Mutating a minibinder against a lipocalin-like protein

The target is a lipocalin-like domain-containing protein from Cytophagia.

Target sequence: MKKYLYASLFFAVALLAGCSKTEPEPEPAEQVIGTYNVDKITESIKYASAASEISETISLPIKGNGYELTAVLDVAKKASNIVTIAFVQTVKYTNGQTEKDSDAFDSIELKKVEGTSDYEMLDTGVKIGTIGNNTITFENVSNDKDSLGRAYTYTFRMTGKKSI

Starting binder sequence: MEIEQLGENAFMINVEDLTEEEVEELLEELREVLEEVAEEIEEPELLRILIKTDRGIYHVAVLLEPGGEVNLFVRRVRRRR

Predicted structure:
């Protein structure tokens, strides 16, 4: 009886280990880290008094005389649900020289969008875009008034796709 | 100073050695020129101007409204240190 008691106890422990019902959730940051090539930059203005916004888009890369301008959003892990995002613009000259300019967004929180593989990106609780499915949409939104006191919304929006 | 057209309503201005104050002066000069254009248009137009300097790239959206009103919206991407 004592021999089979120990066997029964080990069998029960093995069953408990095999019956785990909770899989670890993937870390949001690990799902999205990488370099995203920016393909479009859109600027939009919407006056509160206007029926619709007005916008204009440029496509990247821009090929100029003797140079090419490209941009990326580099997403790096800071914590399980926090990333850093660097917006990097590169000018490459035909002689092979490059110039880089960047801006960085530290401590961007990722919040899962229920029912999708996407995450909202939050800067101190303010949504600045979405990321998922190898795609990023970054938005910087300002609400202000012009010199005549008219309220407007200015949006600087970028879209990008993860490098292969 | 070089100016390139990137698209129908998009331009690149390549300048060197401009301070921030000098960029602001350039933007005011652009405003003055564009106010004359805005007096001739029938519908609002948005222009995209990229100003490339030694210190970064300025993304400028210019809203032209009929009757000569021009509004500039500026975002700078800086050289990081």
């Amino acid at each position: 009886m004592k021999k089979y008691l120990y066997a029964s106890l080990f069998f029960a422990v093995a069953l408990l280990a095999g019956c785990s019902k909770t899989e670890p959730e993937p870390e949001p940051a690990e799902q999205v880290i990488g370099t995203y090539n920016v393909d479009k930059i859109t600027e939009s203005i919407k006056y509160a008094s206007a029926a619709s916004e007005i916008s204009e888009t440029i496509s990247l890369p821009i090929k100029g005389n003797g140079y090419e301008l490209t941009a990326v959003l580099d997403v790096a892990k800071k914590a399980s649900n926090i990333v850093t995002i660097a917006f990097v613009q590169t000018v490459k000259y035909t002689n092979g020289q490059t110039e880089k300019d960047s801006d960085a967004f530290d401590s961007i929180e990722l919040k899962k969008v229920e029912g999708t593989s996407d995450y909202e990106m939050l800067d101190t609780g303010v949504k600045i875009g979405t990321i998922g499915n190898n795609t990023i949409t970054f938005e910087n939104v300002s609400n202000d008034k012009d010199s005549l006191g008219r309220a407007y919304t200015y949006t600087f929006r970028m879209t990008g796709k993860k490098s292969i | 100073m070089e100016i390139e057209q990137l698209g129908e309503n998009a331009f690149m201005i390549n300048v060197e050695d401009l301070t921030e104050e000098e960029v602001e002066e350039l933007l005011e000069e652009l405003r003055e020129v564009l106010e004359e254009v805005a007096e001739e248009i029938e519908e609002p137009e948005l222009l995209r101007i990229l100003i490339k300097t030694d210190r970064g790239i300025y993304h400028v959206a210019v809203l032209l409204e009929p009757g000569g009103e021009v509004n500039l919206f500026v975002r700078r991407v800086r050289r990081r240190r």

Every structure and binding outcome here comes from prediction, and none from measurement.

Round 1 makes R79N in a binder loop, where Arg79 forms a salt bridge with the target's Asp101 and a hydrogen bond to its Lys100 backbone. Predicted binding is about the same. Asn79 hydrogen-bonds with target Asp103 and Ala104 instead, which may offset the lost bridge. The starting design remains the incumbent, the design on which each new mutation is built and against which it is judged.

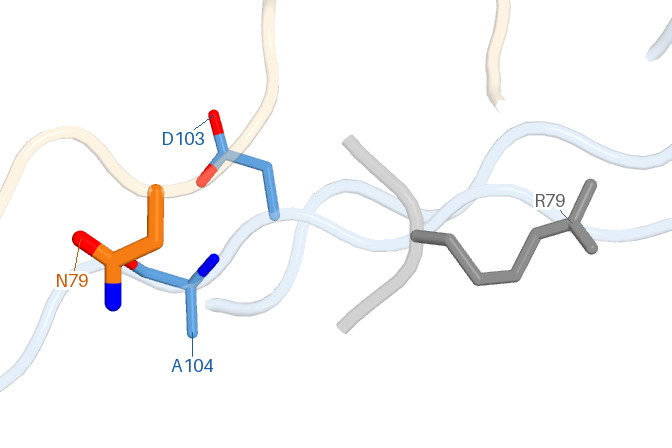
R79N near target Asp103 and Ala104, with the old binder overlaid on the new pose, the old side chain gray, the new one orange and target residues blue. Here and below, any dashes link polar atoms that lie close in one sampled model; a bond that most other predictions lack is treated as absent in the text.

Round 2 tests K52M. In the binder's third strand, Lys52 touches target Val91, hydrogen-bonds to Tyr93 and pairs with Glu99. The mutation is predicted to strengthen binding and joins the incumbent. Met52 gives up the polar bonds and lies against target Tyr67 and Val91, a patch that probably suits a flexible, nonpolar side chain better than a charged one.

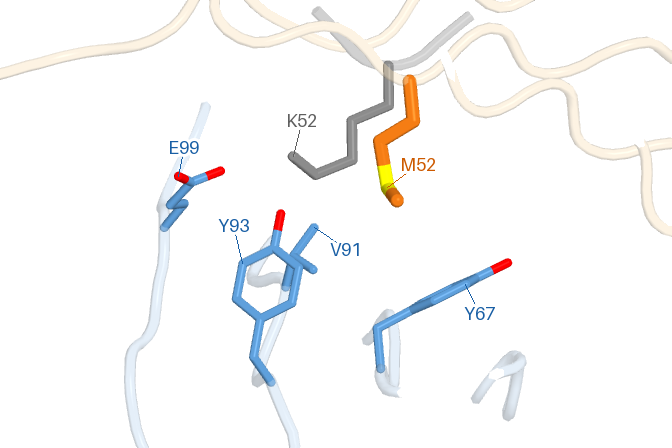
K52M with target Tyr67, Val91, Tyr93 and Glu99.

Round 3 brings R48A to the same strand. Arg48 makes a salt bridge with target Glu43, hydrogen-bonds to the backbone of Ile41 and Glu56, and touches Ile58. Removing it is expected to help, so Ala48 is carried forward. The alanine simply rests against target Glu56 and Ile58. Arginine's bonds may not have repaid the cost of stripping water from so large and charged a group.

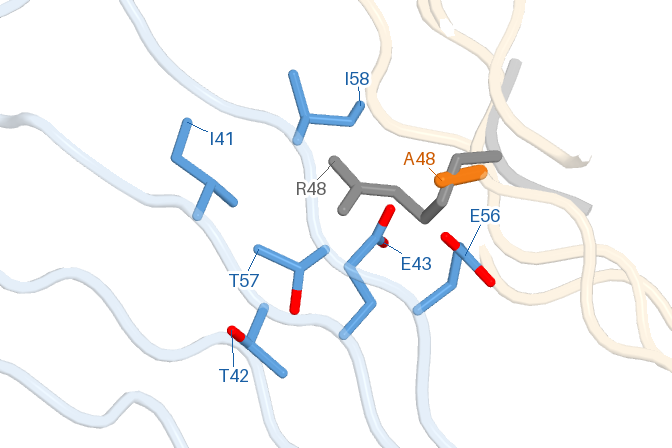
R48A with target Ile41, Glu43, Glu56 and Ile58.

Round 4 introduces N71K in the binder's fifth strand, where Asn71 only grazes target Tyr47, Asp146 and Arg150. Stronger binding is predicted, and the incumbent takes on Lys71. The lysine merely brushes target Tyr152, so its own contacts do not explain the gain. Elsewhere, binder Leu6 and Ala10 come against target Ile58, while binder Leu63 leaves target Tyr47 and Ile54, hinting at a shift in overall fit.

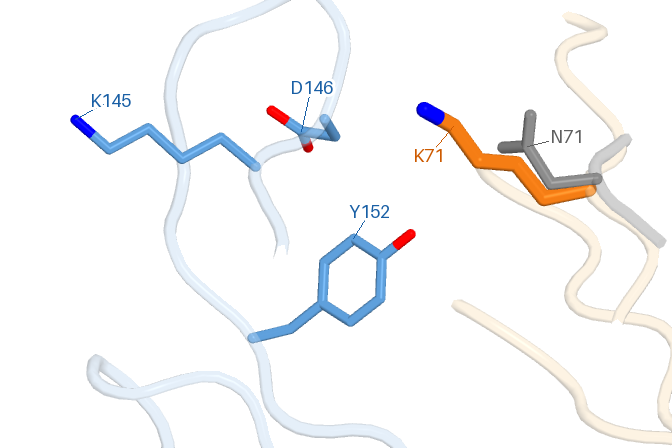
N71K near target Lys145, Asp146 and Tyr152, with the old binder overlaid on the new pose.

Round 5 tries L46I. The binder's Leu46, in the third strand, spans target residues Glu43 to Ile45 and Ile54 to Glu56. The swap is expected neither to help nor to hurt, and leucine stays. Ile46 loses touch with target Ile45 and Glu56 but holds the rest, apparently enough for a side chain of the same size and character.

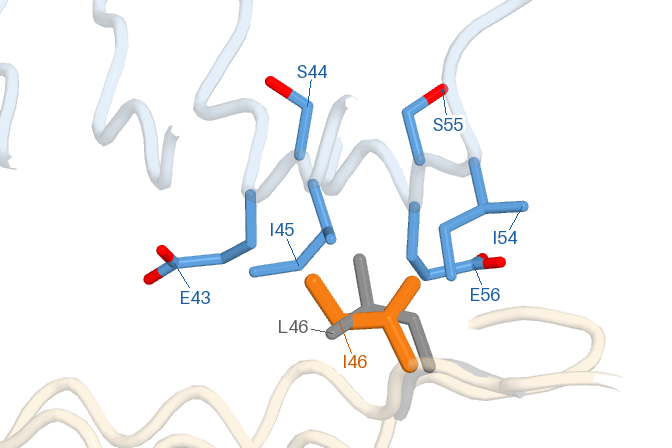
L46I with target Glu43 to Ile45 and Ile54 to Glu56.

Round 6 reverses a charge with R80E. In the binder's tail, Arg80 shares a backbone hydrogen bond with target Lys100. Predicted binding holds steady, and the incumbent is unchanged. Glu80 keeps that bond, which needs no particular side chain. Its added contacts with target Lys100, Asp101 and Ser102, including a hydrogen bond to the serine, bring no evident gain.

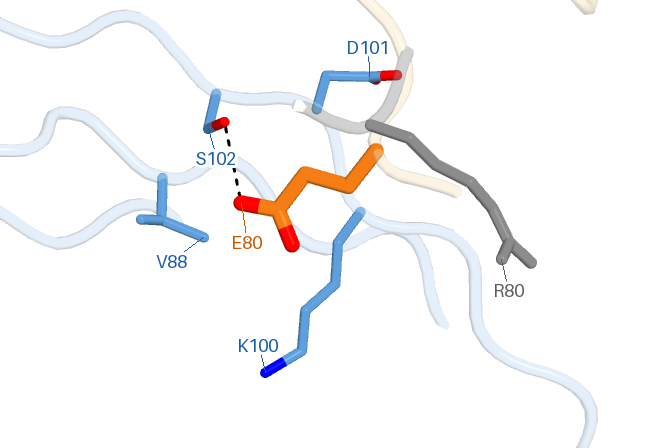
R80E with target Lys100, Asp101 and Ser102.

Round 7 makes E69V in the binder's fifth strand, where Glu69 hydrogen-bonds to Ser147 in a target loop. No real change in binding is predicted, so Glu69 remains. Val69 hardly reaches the serine, while binder Lys71 gains a hydrogen bond to the target's Lys145 backbone. The lost bond may be worth little, or the new one may replace it.

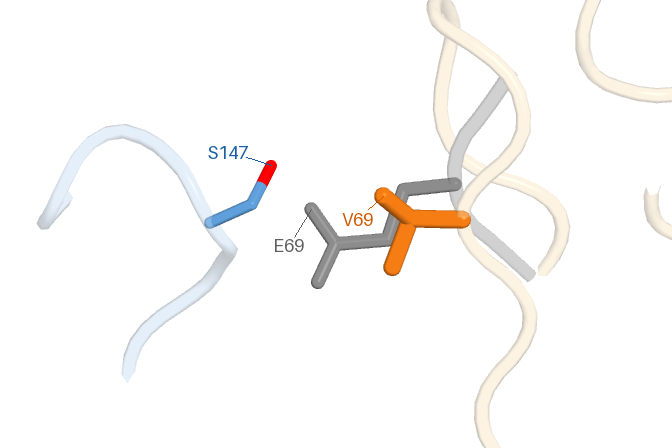
E69V with target Ser147.

Round 8 turns to the binder's first strand with L6Y. Leu6 sits against target Ile58 and Ile62. This mutation is predicted to weaken binding greatly and is dropped. Tyr6 meets the same isoleucines, but binder Ala10 loses its contact with Ile58. The rigid ring and its hydroxyl probably fit poorly in an aliphatic site that accommodates leucine.

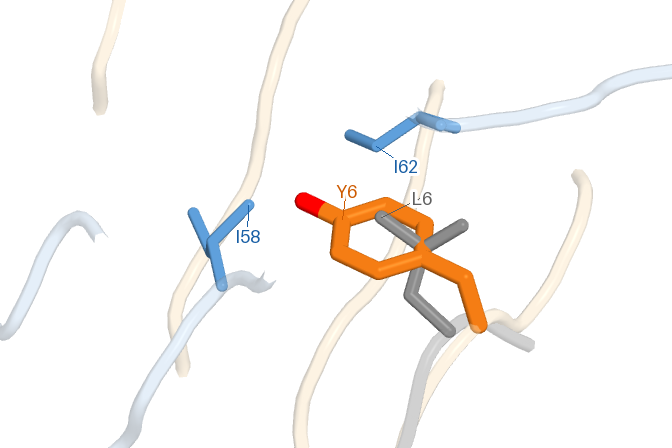
L6Y with target Ile58 and Ile62.

Round 9 tests L63M in the binder's fourth strand, where Leu63 lies against target Ile45 and Tyr152. The prediction for binding scarcely moves, and the incumbent keeps leucine. Met63 reaches both partners, suggesting that a nonpolar side chain of similar bulk can do the same job.

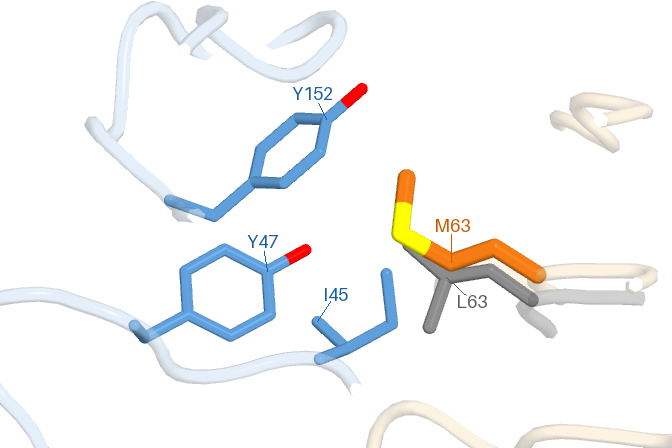
L63M with target Ile45, Tyr47 and Tyr152.

Round 10 changes the binder's C-terminal residue with R81L. Arg81 has no lasting contact with the target. The mutation is expected to make little difference and is not kept. Leu81 finds no stable partner either, so the chemistry here probably matters little to the interface.

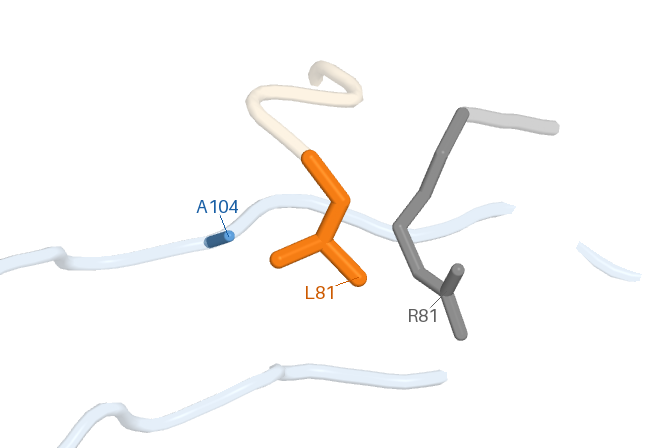
R81L near target Ala104, with the old binder overlaid on the new pose.

Round 11 introduces I57R in the binder's fourth strand, where Ile57 touches target Leu69 and Gln89. It is expected to hurt, and Ile57 stays. Arg57 retains both contacts and adds a salt bridge to target Asp101, but binder Ala10 and Leu50 lose target Ile58, and binder Glu4 loses its bond to the target's Asn65 backbone. Fitting a long, charged side chain beside Leu69 seems to cost more than the bridge returns.

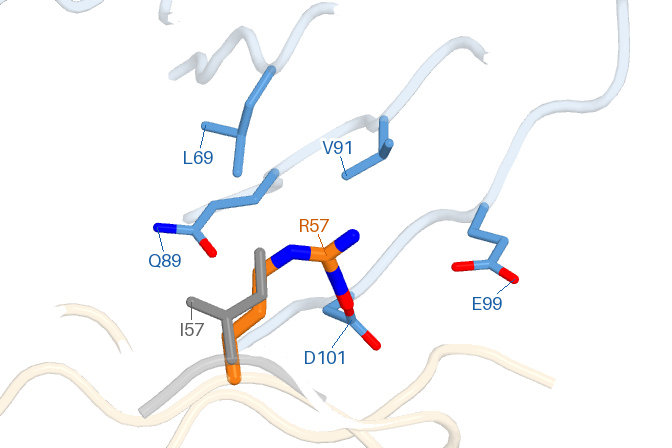
I57R with target Leu69, Gln89 and Asp101.

Round 12 makes H59K in the same strand. His59 hydrogen-bonds to target Gln89 and leans on Phe156. Weaker binding is predicted, leaving the incumbent as it is. Lys59 preserves both interactions and also touches target Ile41, so the contacts alone do not account for the loss. A compact, largely neutral ring may suit these nonpolar neighbours better than a full positive charge.

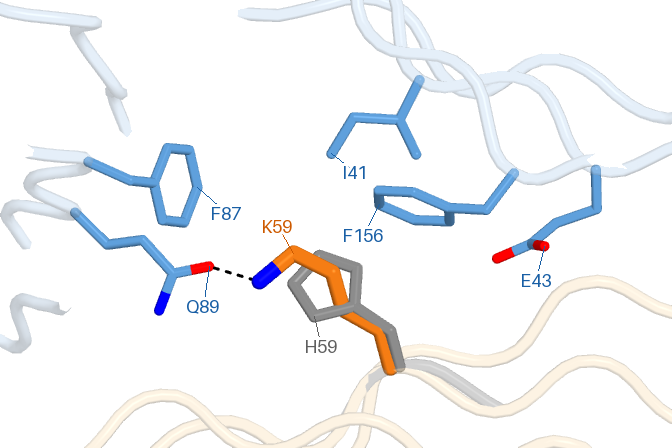
H59K with target Ile41, Gln89 and Phe156.

Round 13 tries N9S in a binder loop, where Asn9 hydrogen-bonds to target Glu56. Binding is predicted to stay much the same, and the asparagine is retained. Ser9 still touches Glu56 but makes no hydrogen bond, implying that this bond adds little, perhaps because water can stand in for it.

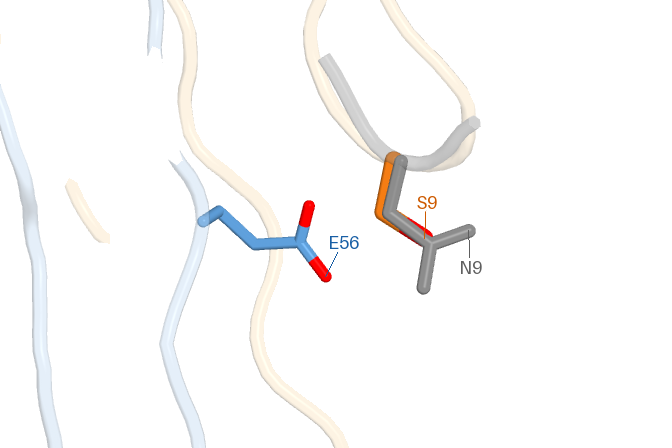
N9S with target Glu56.

Round 14 places E4P in the binder's first strand. Glu4 hydrogen-bonds to target Tyr67 and to the backbone of Asn65. The mutation is predicted to weaken binding and is set aside. Pro4 holds no consistent contact with the target. The missing bonds are a likely cause, though proline, lacking a backbone NH, may also disturb the strand.

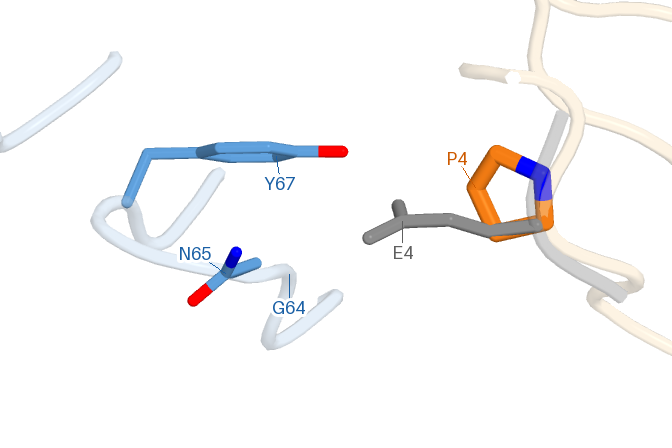
E4P with target Gly64, Asn65 and Tyr67.

Round 15 tests E2N nearby, where the binder's Glu2 only skims target Asn65. Neither help nor harm is expected, and the incumbent stands. Asn2 makes no persistent contact with the target, but there was probably little to lose at this fringe position.

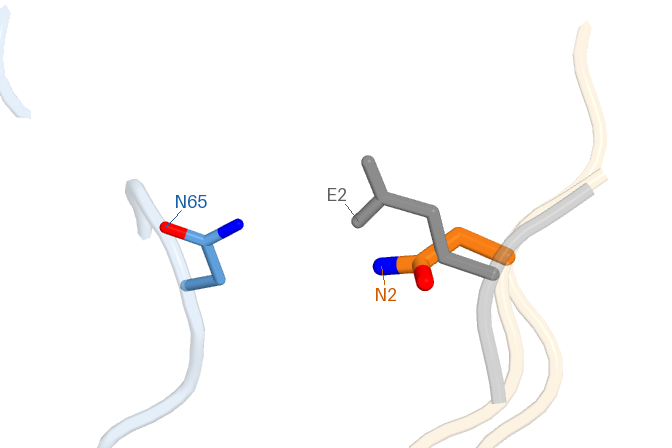
E2N with target Asn65.

Round 16 brings R75S to the binder's fifth strand. Arg75 hydrogen-bonds to target Asn140 and lies along Phe156. Binding is predicted to weaken sharply, so Arg75 stays. Ser75 still touches Phe156 and bonds to target Tyr154, but it does not reach Asn140, and binder Leu46, Ile57 and Leu63 each lose some packing. Arginine's length probably lets it both cover the aromatic ring and reach a polar partner.

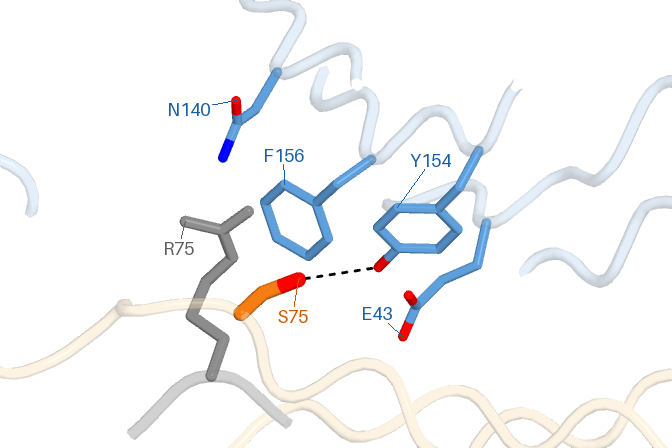
R75S with target Asn140, Tyr154 and Phe156.

Round 17 makes F73D in the same strand, where Phe73 nestles against target Ile45, Tyr152 and Tyr154. The change is expected to hurt badly and is discarded. Asp73 makes only glancing contact with target Ser142 and Tyr154, and binder Arg75 loses its hold on target Asn140. A short carboxylate likely leaves this hydrophobic patch uncovered while putting a charge where it is poorly solvated.

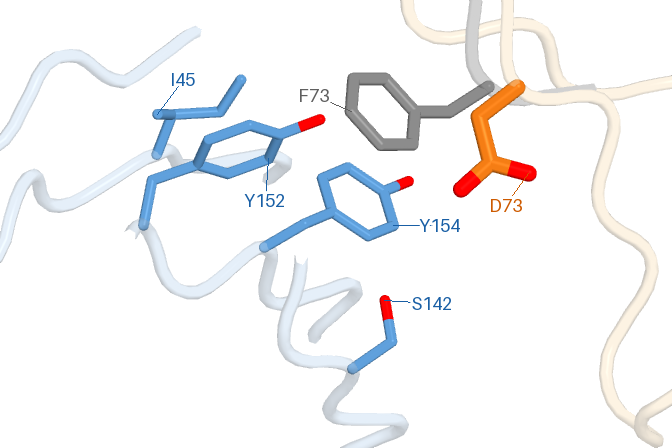
F73D with target Ile45, Ser142, Tyr152 and Tyr154.

Round 18 returns with L63T to the binder leucine that touches target Ile45 and Tyr152. Much weaker binding is predicted, and the incumbent keeps Leu63. Thr63 reaches Ile45 but not Tyr152, and binder Leu46 loses Ile45. Since methionine was tolerated, the site seems to need nonpolar reach, which the shorter, more polar threonine lacks.

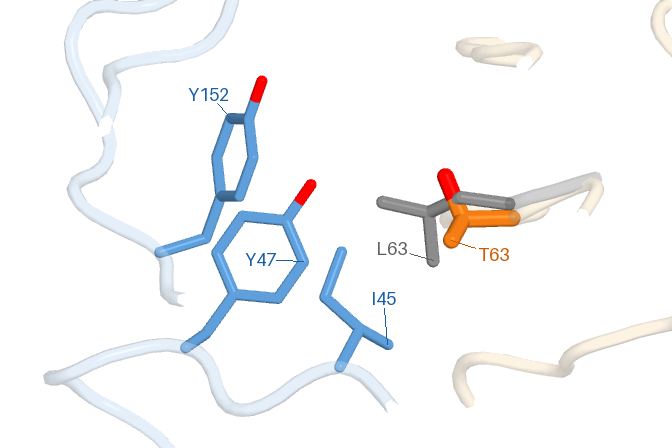
L63T with target Ile45, Tyr47 and Tyr152.

The best design overall is R48A/K52M/N71K. It is predicted to bind far more strongly than the starting design, and its interface is modelled with confidence.

Final binder sequence: MEIEQLGENAFMINVEDLTEEEVEELLEELREVLEEVAEEIEEPELLAILIMTDRGIYHVAVLLEPGGEVKLFVRRVRRRR

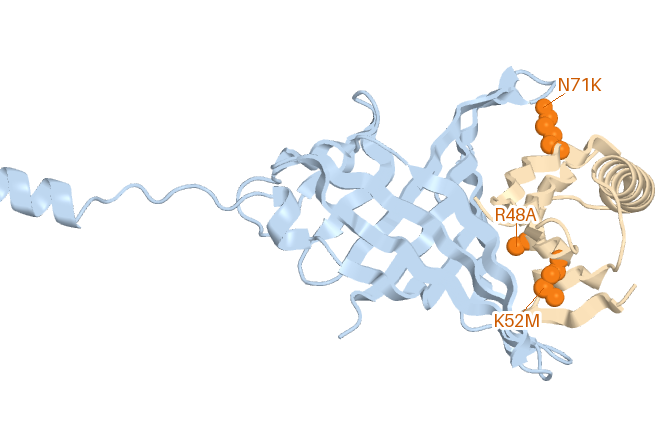
The final complex, with the target pale blue, the binder pale orange and the side chains that differ from the start as orange spheres.

The predictions favor a binder that covers the nonpolar patches on this target's strands with well-sized side chains. Binder position 73 is well served by phenylalanine against target Ile45, Tyr152 and Tyr154, and position 63 by leucine or methionine against Ile45 and Tyr152. Position 6 prefers leucine to tyrosine beside target Ile58 and Ile62. Methionine suits position 52 by target Tyr67 and Val91, and isoleucine suits 57 by Leu69. Position 46 accepts leucine or isoleucine, while 48 does better with alanine than arginine.

Among the binder's polar residues, the predictions favor Arg75 at target Asn140 and Phe156, His59 at Gln89 and Phe156, and Glu4 at Asn65 and Tyr67. Lys71 is favored too, for reasons that remain unclear. Binder positions 2, 9, 69, 79, 80 and 81 each tolerate the one substitution tried.

The changes to avoid, on these predictions, are shortening binder residues 63, 73 or 75 to small polar ones, putting a bulky ring at 6 or proline at 4, and adding positive charge at 57 or 59. A salt bridge alone is a poor guide here: predicted binding improves when those at 48 and 52 are removed, and worsens when one is added at 57.